Substitutions in a minibinder against a YdeI/OmpD-associated family protein

The target is a YdeI/OmpD-associated family protein from Mucilaginibacter.

Target sequence: MNALAKKLLIKPDASWLFYNVPAECMEQLQPLPDGLKATTAVGGAVNGILFFSTKRAQLIEQLTALTPIIKDETVVWVCYPKKSSDMDTDLAMMQWDMLPTFNLDAVANAAFDDTWTCVRLRHLGLRKSSGMALADIKQNEYGQYIDVDNKIITLPPDVQEALQAEPAAYQTYEKLTWSHRKEYIMWIVGAKQQKTRDARLEKMVEMLLKGKKNPAEK

Starting binder sequence: MFDEVIAYAEKEFTPEQFELFLEALEKYEDEESPFDVIELIMEEFANKPEIVGEEEFRIFLEIFRILKNQ

Every structure and binding effect described here is computed rather than measured.

Q: Binder Ala46, in helix 3, rests against target Ala110, while binder Glu50, in a loop, has no lasting partner on the target. What happens with Ala46 to Val and Glu50 to Arg?

A: The pair is predicted to be neutral and is not kept. The binder shifts, Val46 spans target Asn109, Ala110 and Ala111, and Arg50 grazes target Lys7. Binder Ile51 and Val52 also reach this strand, while binder Glu54 leaves target Ala108. Added contacts need not make a better design.

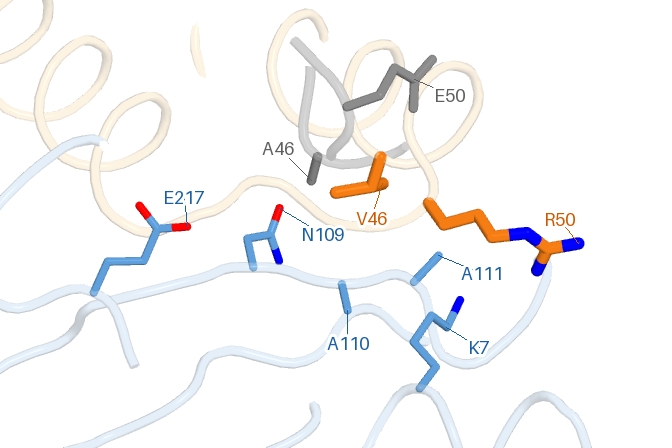
Ala46 to Val and Glu50 to Arg, with old side chains in gray, new ones in orange, and target residues including Lys7 and Asn109 to Ala111 in blue. The close-ups each come from a single predicted structure, whose polar contacts are dashed; the description keeps to bonds found in a majority of the models.

Q: Binder Glu43, in helix 3, lies against target Lys82 and Lys83 and hydrogen bonds to Ser84 and the backbone of that target loop. Binder Ala46 touches target Ala110. How do Glu43 to Pro and Ala46 to Leu fare?

A: Computed binding goes down sharply, and the starting design stays. No reliable bound arrangement emerges. Proline lacks a backbone NH and a polar side chain, so it may both distort the helix and release the target loop, though Leu46 could share the blame.

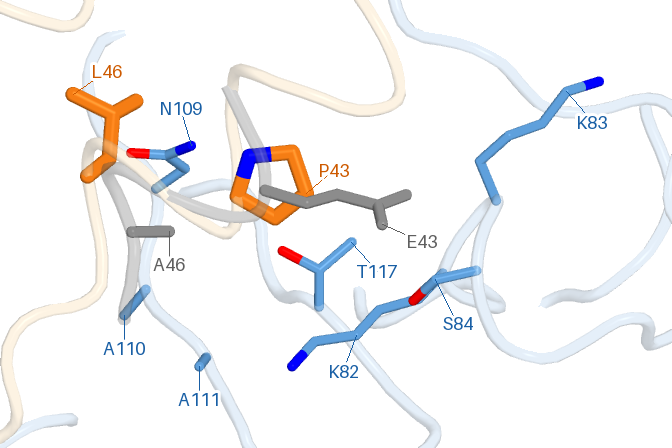
Glu43 to Pro and Ala46 to Leu, overlaid on the earlier pose, with target Lys82 to Ser84 and Asn109 to Ala111.

Q: In the binder's loop, Glu54 touches target Ala108 and forms a salt bridge with target Arg120, while Glu50 is unengaged. What follows from Glu50 to Tyr and Glu54 to Ile?

A: Predicted binding is about the same, and neither is retained. Tyr50 finds no partner, but Ile54 settles against target Val107 with a hydrogen bond between their backbones. As the binder moves, its Ala46 gains a similar bond to target Ala111, while its Phe35 and Phe64 lose their methionine contacts. Gains and losses may roughly cancel.

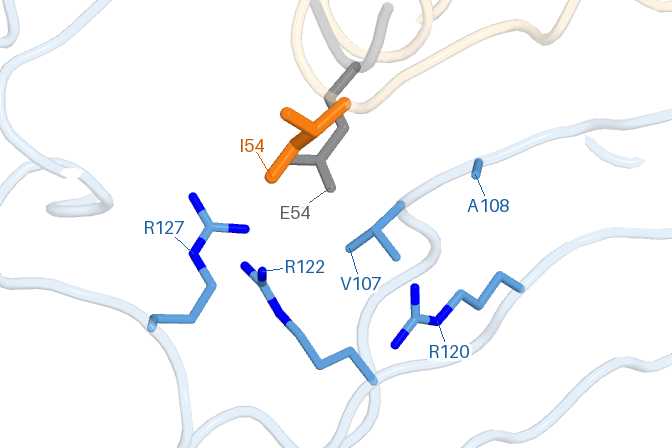
Glu54 to Ile, with target Val107, Ala108 and Arg120.

Q: Binder Met42, in helix 3, sits against target Met93. What does Met42 to Tyr do?

A: It is predicted to weaken binding and is dropped. The variant cannot be placed on the target with confidence, so its contacts are unknown. A rigid ring may fit poorly where flexible methionine can adapt.

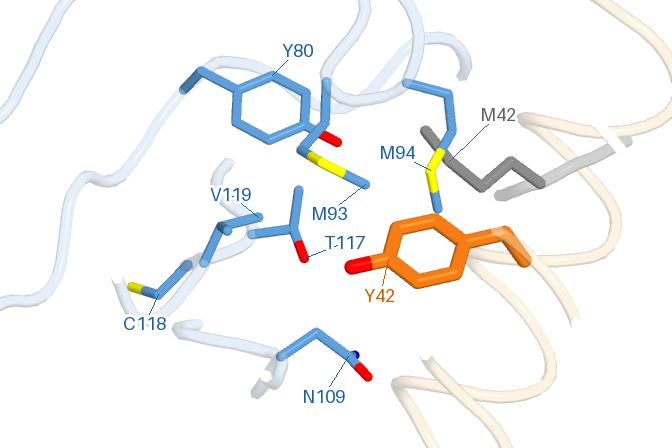
Met42 to Tyr, with target Tyr80, Met93, Met94 and Asn109.

Q: Binder Glu55, in helix 4, makes no consistent contact with the target. What is the effect of Glu55 to Asp?

A: The substitution is predicted to be neutral, leaving the starting sequence as the best design so far. Despite a shift in pose, Asp55 is also unengaged. Shortening a free side chain while keeping its charge probably changes little.

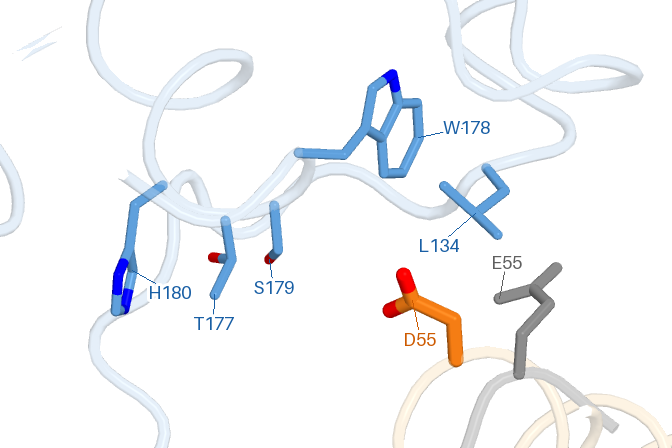
Glu55 to Asp, with target Leu134 and Thr177 to His180.

Q: Binder Glu56 and Arg58, also in helix 4, both lack a regular target partner. How does the design respond to Glu56 to Tyr and Arg58 to Lys?

A: The pair is predicted to be beneficial, and both are carried forward. Tyr56 lies against target Asn109 and hydrogen bonds to it, while Lys58 stays free and binder Glu54 slips off target Ala108. Tyrosine, offering both a broad ring and a hydroxyl, is the likelier contributor, but this trial does not separate the two.

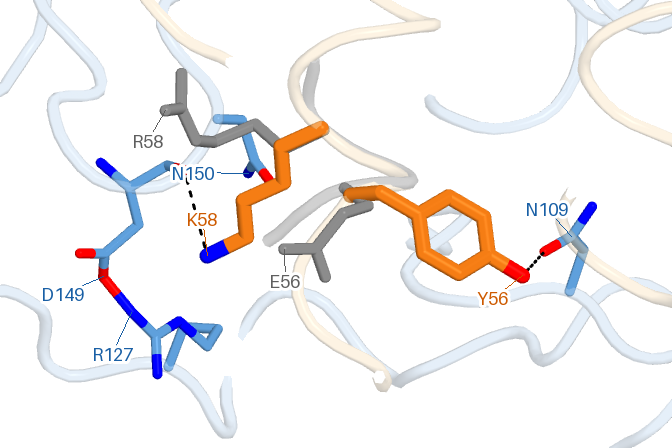
Glu56 to Tyr and Arg58 to Lys, with the old binder overlaid on the new pose near target Asn109 and Arg127.

Q: Binder Glu43 holds the target loop from Lys82 to Ser84, whereas binder Arg65, in helix 4, has no stable contact. What comes of Glu43 to Trp with Arg65 to Gln?

A: The calculation strongly disfavors the pair, which is discarded. It yields no trustworthy pose. Tryptophan may be too bulky to sit beside the loop and preserve its hydrogen bonds, although the effect of Gln65 is not isolated.

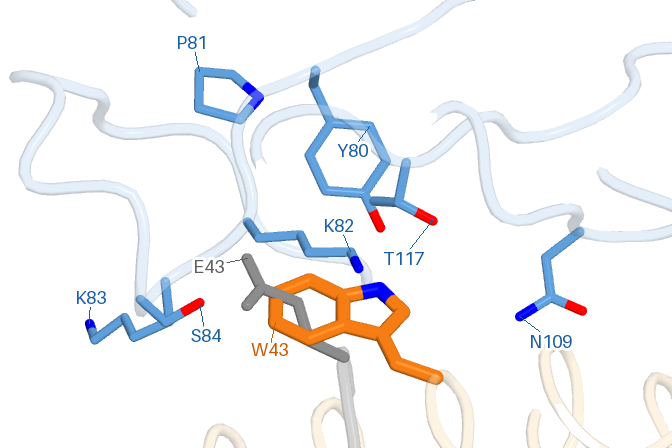
Glu43 to Trp, with target Tyr80 to Ser84 and Thr117.

Q: Binder Phe57, in helix 4, touches both target Met93 and the target strand from Ala106 to Asn109. Binder Asn69, near the chain's end, is unengaged. What about Phe57 to Val and Asn69 to Arg?

A: They are predicted to be highly deleterious and are not kept. Val57 still meets the strand but no longer reaches Met93, and Arg69 has no partner. New contacts elsewhere, including a salt bridge from binder Glu55 to target Arg122, do not compensate. Valine is probably too small to fill the space between the strand and the methionine.

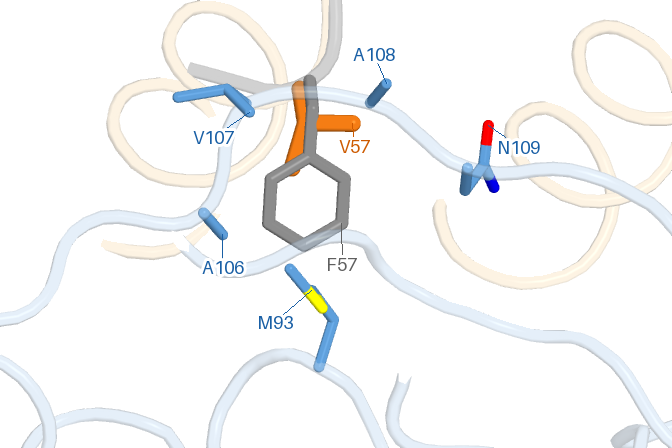
Phe57 to Val, with the old binder overlaid on the new pose beside target Met93 and Ala106 to Asn109.

Q: Binder Asp36, in helix 3, leans on target Lys83 and forms a salt bridge with it. What does Asp36 to Glu change?

A: Computed binding goes down, so Asp36 stays. Glu36 still touches Lys83 but loses the salt bridge, and in the shifted pose binder Phe57 parts from target Met93. The charge is unchanged, which suggests that the extra methylene puts it in the wrong place.

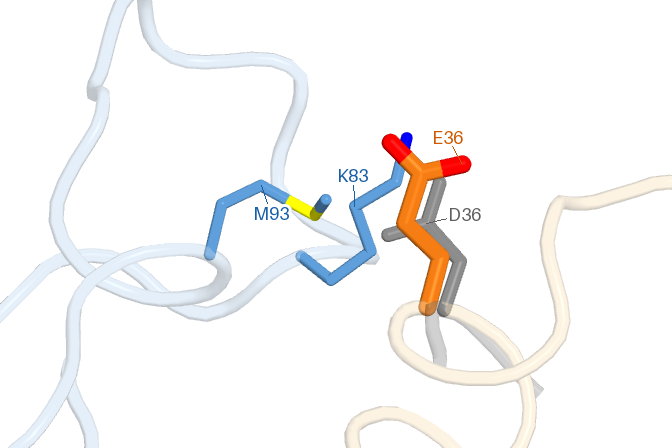
Asp36 to Glu, with target Lys83 and Met93.

Q: Binder Glu39, in helix 3, touches target Ala92 and hydrogen bonds to target Tyr80 and the backbone of target Met93. Binder Arg65 is free. How do Glu39 to Trp and Arg65 to Trp fare?

A: Together they are predicted to weaken binding greatly, and both are dropped. Trp39 rests against target Tyr80, Lys83 and Ala92 but makes neither hydrogen bond, while Trp65 reaches target Lys151. Losing those polar links is a plausible cause, though either tryptophan could contribute.

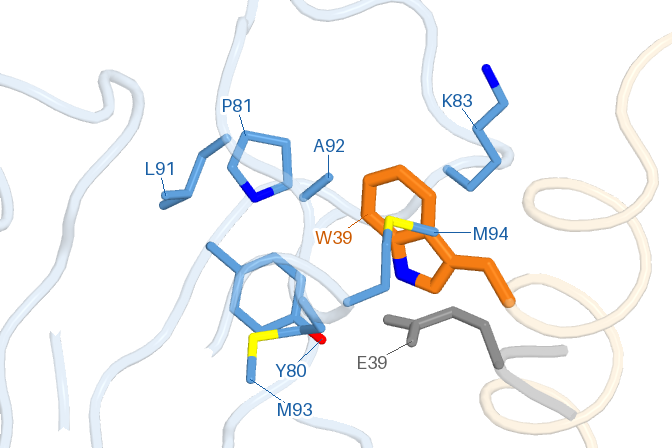
Glu39 to Trp, with target Tyr80, Lys83, Ala92 and Met93.

Q: Neither binder Glu4, in helix 1, nor binder Lys58, in helix 4, stays in touch with the target. What results from Glu4 to Gln and Lys58 to Asn?

A: The calculation shows no clear preference, and the best design so far is unchanged. Binder Glu39 picks up a contact with target Lys83, but both new residues remain off the interface, which probably explains the indifference.

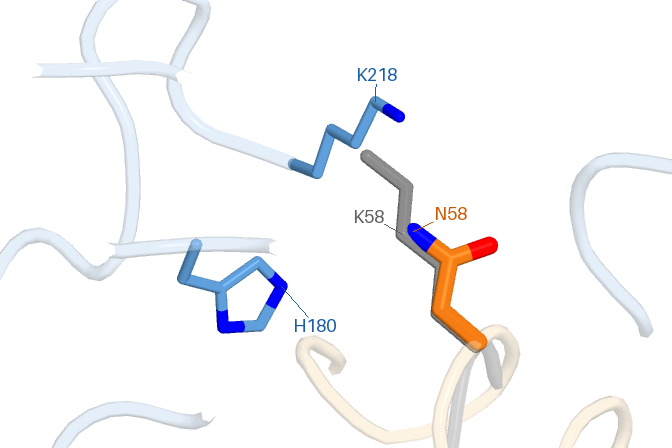
Lys58 to Asn, with the old binder overlaid on the new pose and target His180 and Lys218 drawn.

Q: Binder Phe57 spans target Met93 and Ala106 to Asn109, while binder Glu62, in the same helix, has no settled partner. What happens with Phe57 to Leu and Glu62 to Gln?

A: Computed binding falls steeply, and the pair is rejected. Leu57 keeps the strand contacts and adds target Val119 but, like valine, misses Met93. Gln62 stays free. Both trials at position 57 include a second substitution, yet their agreement suggests that the aromatic ring's reach matters beyond simple hydrophobicity.

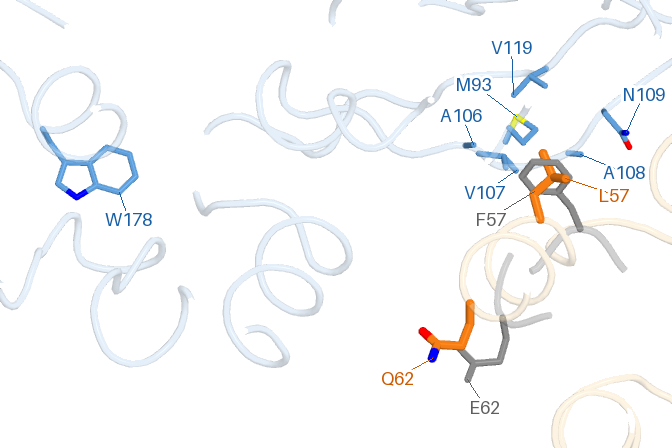
Phe57 to Leu and Glu62 to Gln, with target Met93, Ala106 to Asn109 and Val119.

Q: Binder Glu12, in helix 1, does not engage the target. What is the effect of Glu12 to Trp?

A: It is predicted to be neutral and is not adopted. Trp12 finds no partner either. Hydrogen bonds from binder Glu43 to the target Ser84 backbone and from binder Asn47 to target Lys82 disappear as the pose adjusts, hinting that neither is essential.

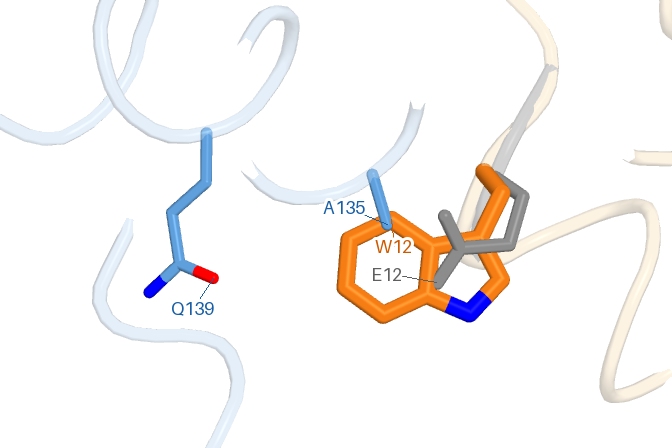
Glu12 to Trp, with the old binder overlaid on the new pose and target Ala135 and Gln139 drawn.

Q: In the best design so far, binder Asn47, in helix 3, hydrogen bonds to target Lys82. What does Asn47 to Asp do?

A: This substitution is predicted to strengthen binding and is carried forward. Asp47 now touches target Ala111, binder Ala46 meets target Asn109, and binder Glu54 forms its salt bridge with target Arg120 again. A negative charge near Lys82 may help, but this model shows no salt bridge between them, so the gain could also come from the shifted pose.

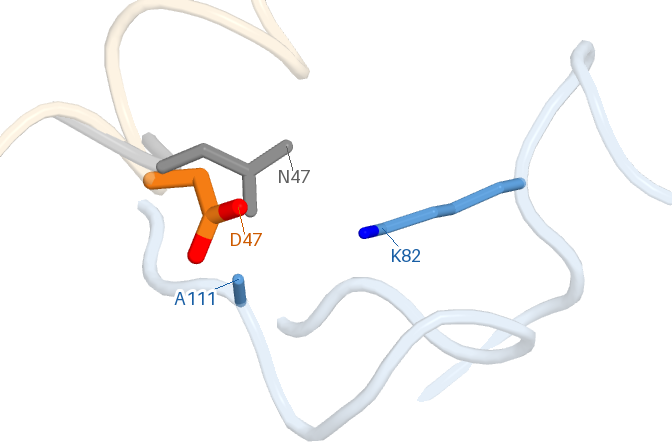
Asn47 to Asp, with target Lys82 and Ala111.

Q: Binder Asp36 pairs with target Lys83. Binder Met42 touches target Met93, and its backbone now hydrogen bonds to target Asn109. What follows from Asp36 to His and Met42 to Leu?

A: The pair is disfavored by the calculation and set aside. His36 only brushes Lys83, whereas Leu42 preserves methionine's contacts and also rests on Asn109, which binder Ala46 leaves. The missing salt bridge is the likelier cause, in line with the Glu36 result.

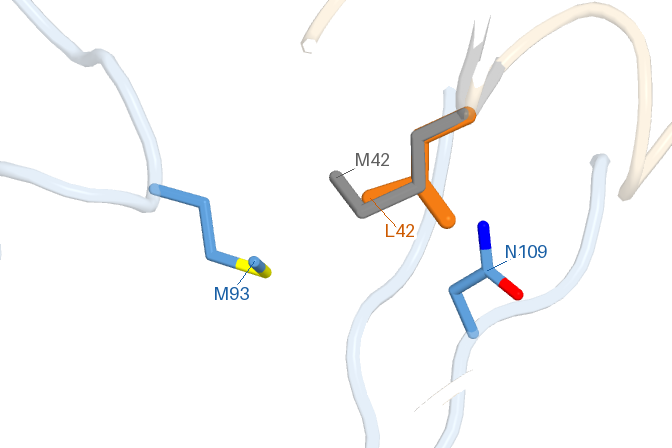
Met42 to Leu, with the old binder overlaid on the new pose beside target Met93 and Asn109.

Q: With binder Met42 contacting target Met93 and Asn109, how does Met42 to Tyr fare in a binder that now carries Asp47, Tyr56 and Lys58?

A: It is predicted to be strongly deleterious, so Met42 remains. Tyr42 touches both target residues and hydrogen bonds to Asn109. However, binder Ala46 comes away from target Asn109 and Ala110, and binder Glu54 loses its salt bridge to target Arg120. The ring seems to make room for itself at the expense of other contacts.

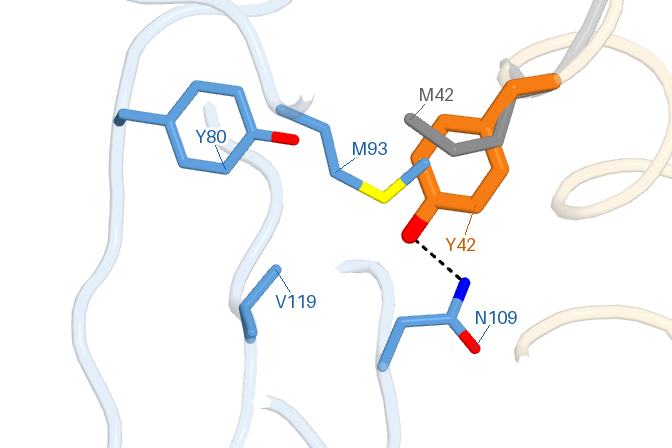
Met42 to Tyr, with the old binder overlaid on the new pose beside target Tyr80, Met93, Asn109 and Val119.

Q: Binder Glu39 hydrogen bonds to target Tyr80 and the target Met93 backbone, and lies against target Lys83 and Ala92. What comes of Glu39 to Gln?

A: Computed binding holds about level, and Glu39 is retained. Gln39 loses touch with Lys83 and Ala92 but keeps both hydrogen bonds. Set beside the Trp39 trial, this suggests that those bonds matter more than the charge.

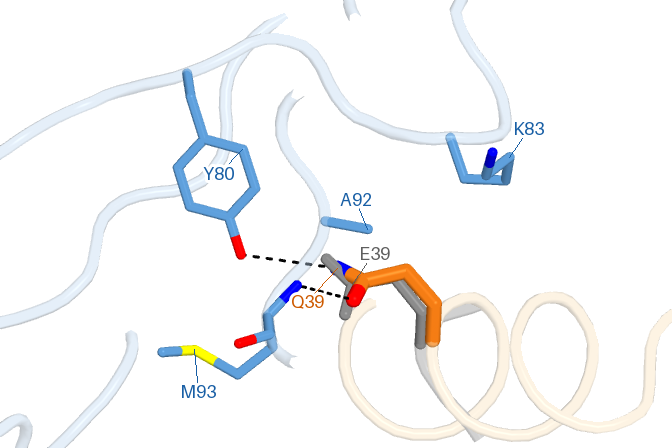
Glu39 to Gln, with target Tyr80, Lys83, Ala92 and Met93.

Q: Binder Tyr8, in helix 1, lies outside the interface. Binder Glu43 touches target Lys82 and Lys83 and hydrogen bonds to the latter's backbone. What happens with Tyr8 to Gln and Glu43 to Gln?

A: The calculation favors the pair, and both are kept. Gln43 preserves the backbone bond and now rests against target Thr117, while Gln8 is unengaged. Binder Glu39 gains contact with target Met93 and a hydrogen bond to the target Met94 backbone, and binder Leu40 leaves target Ser84. A neutral amide of glutamate's size may seat helix 3 better, although a contribution from Gln8 cannot be excluded.

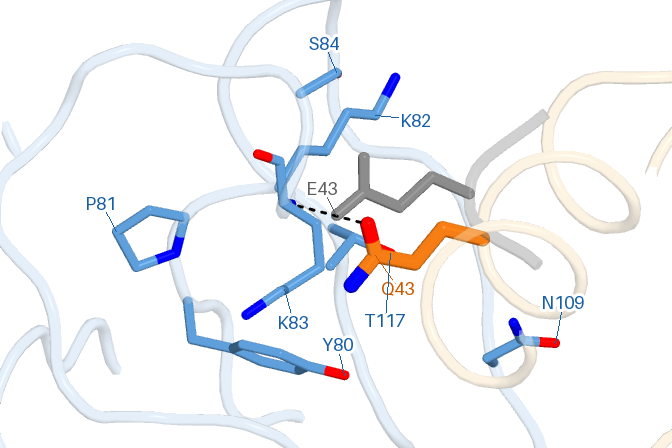
Glu43 to Gln, with target Tyr80 to Ser84 and Thr117.

The overall best design carries Tyr8 to Gln, Glu43 to Gln, Asn47 to Asp, Glu56 to Tyr and Arg58 to Lys. It is predicted to bind far better than the starting design, and its interface is modelled with confidence.

Final binder sequence: MFDEVIAQAEKEFTPEQFELFLEALEKYEDEESPFDVIELIMQEFADKPEIVGEEYFKIFLEIFRILKNQ

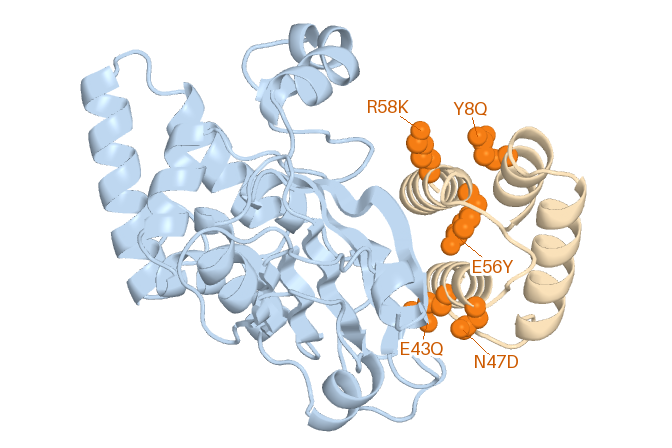
The whole final complex, with the target in pale blue, the binder in pale orange and the side chains that differ from the start as orange spheres.

The predictions favor a binder whose helices 3 and 4 bring well-fitted hydrophobic side chains to target Met93 and the target strand from Ala106 to Ala111. Binder Phe57 links the two, and designs with smaller aliphatic residues there fare much worse. Binder position 42 suits flexible methionine over tyrosine, and alanine suffices at 46. Binder Tyr56 adds a ring and a hydrogen bond at target Asn109, while binder Phe64 covers target Met94.

Around this patch, the predictions favor polar side chains of the proper length. On the binder, these are Asp36 for target Lys83, Asp47, which forms a salt bridge with target Lys82 in the final model, Glu or Gln at 39 for target Tyr80 and the Met93 backbone, and Gln43 for the target Lys83 backbone. Binder Glu54 pairs with target Arg120, though other contacts appear able to replace that link. The calculations argue against tryptophan at 39 or 43, proline at 43 and giving up the salt bridge at 36, and they show little gain from substitutions that remain off the interface.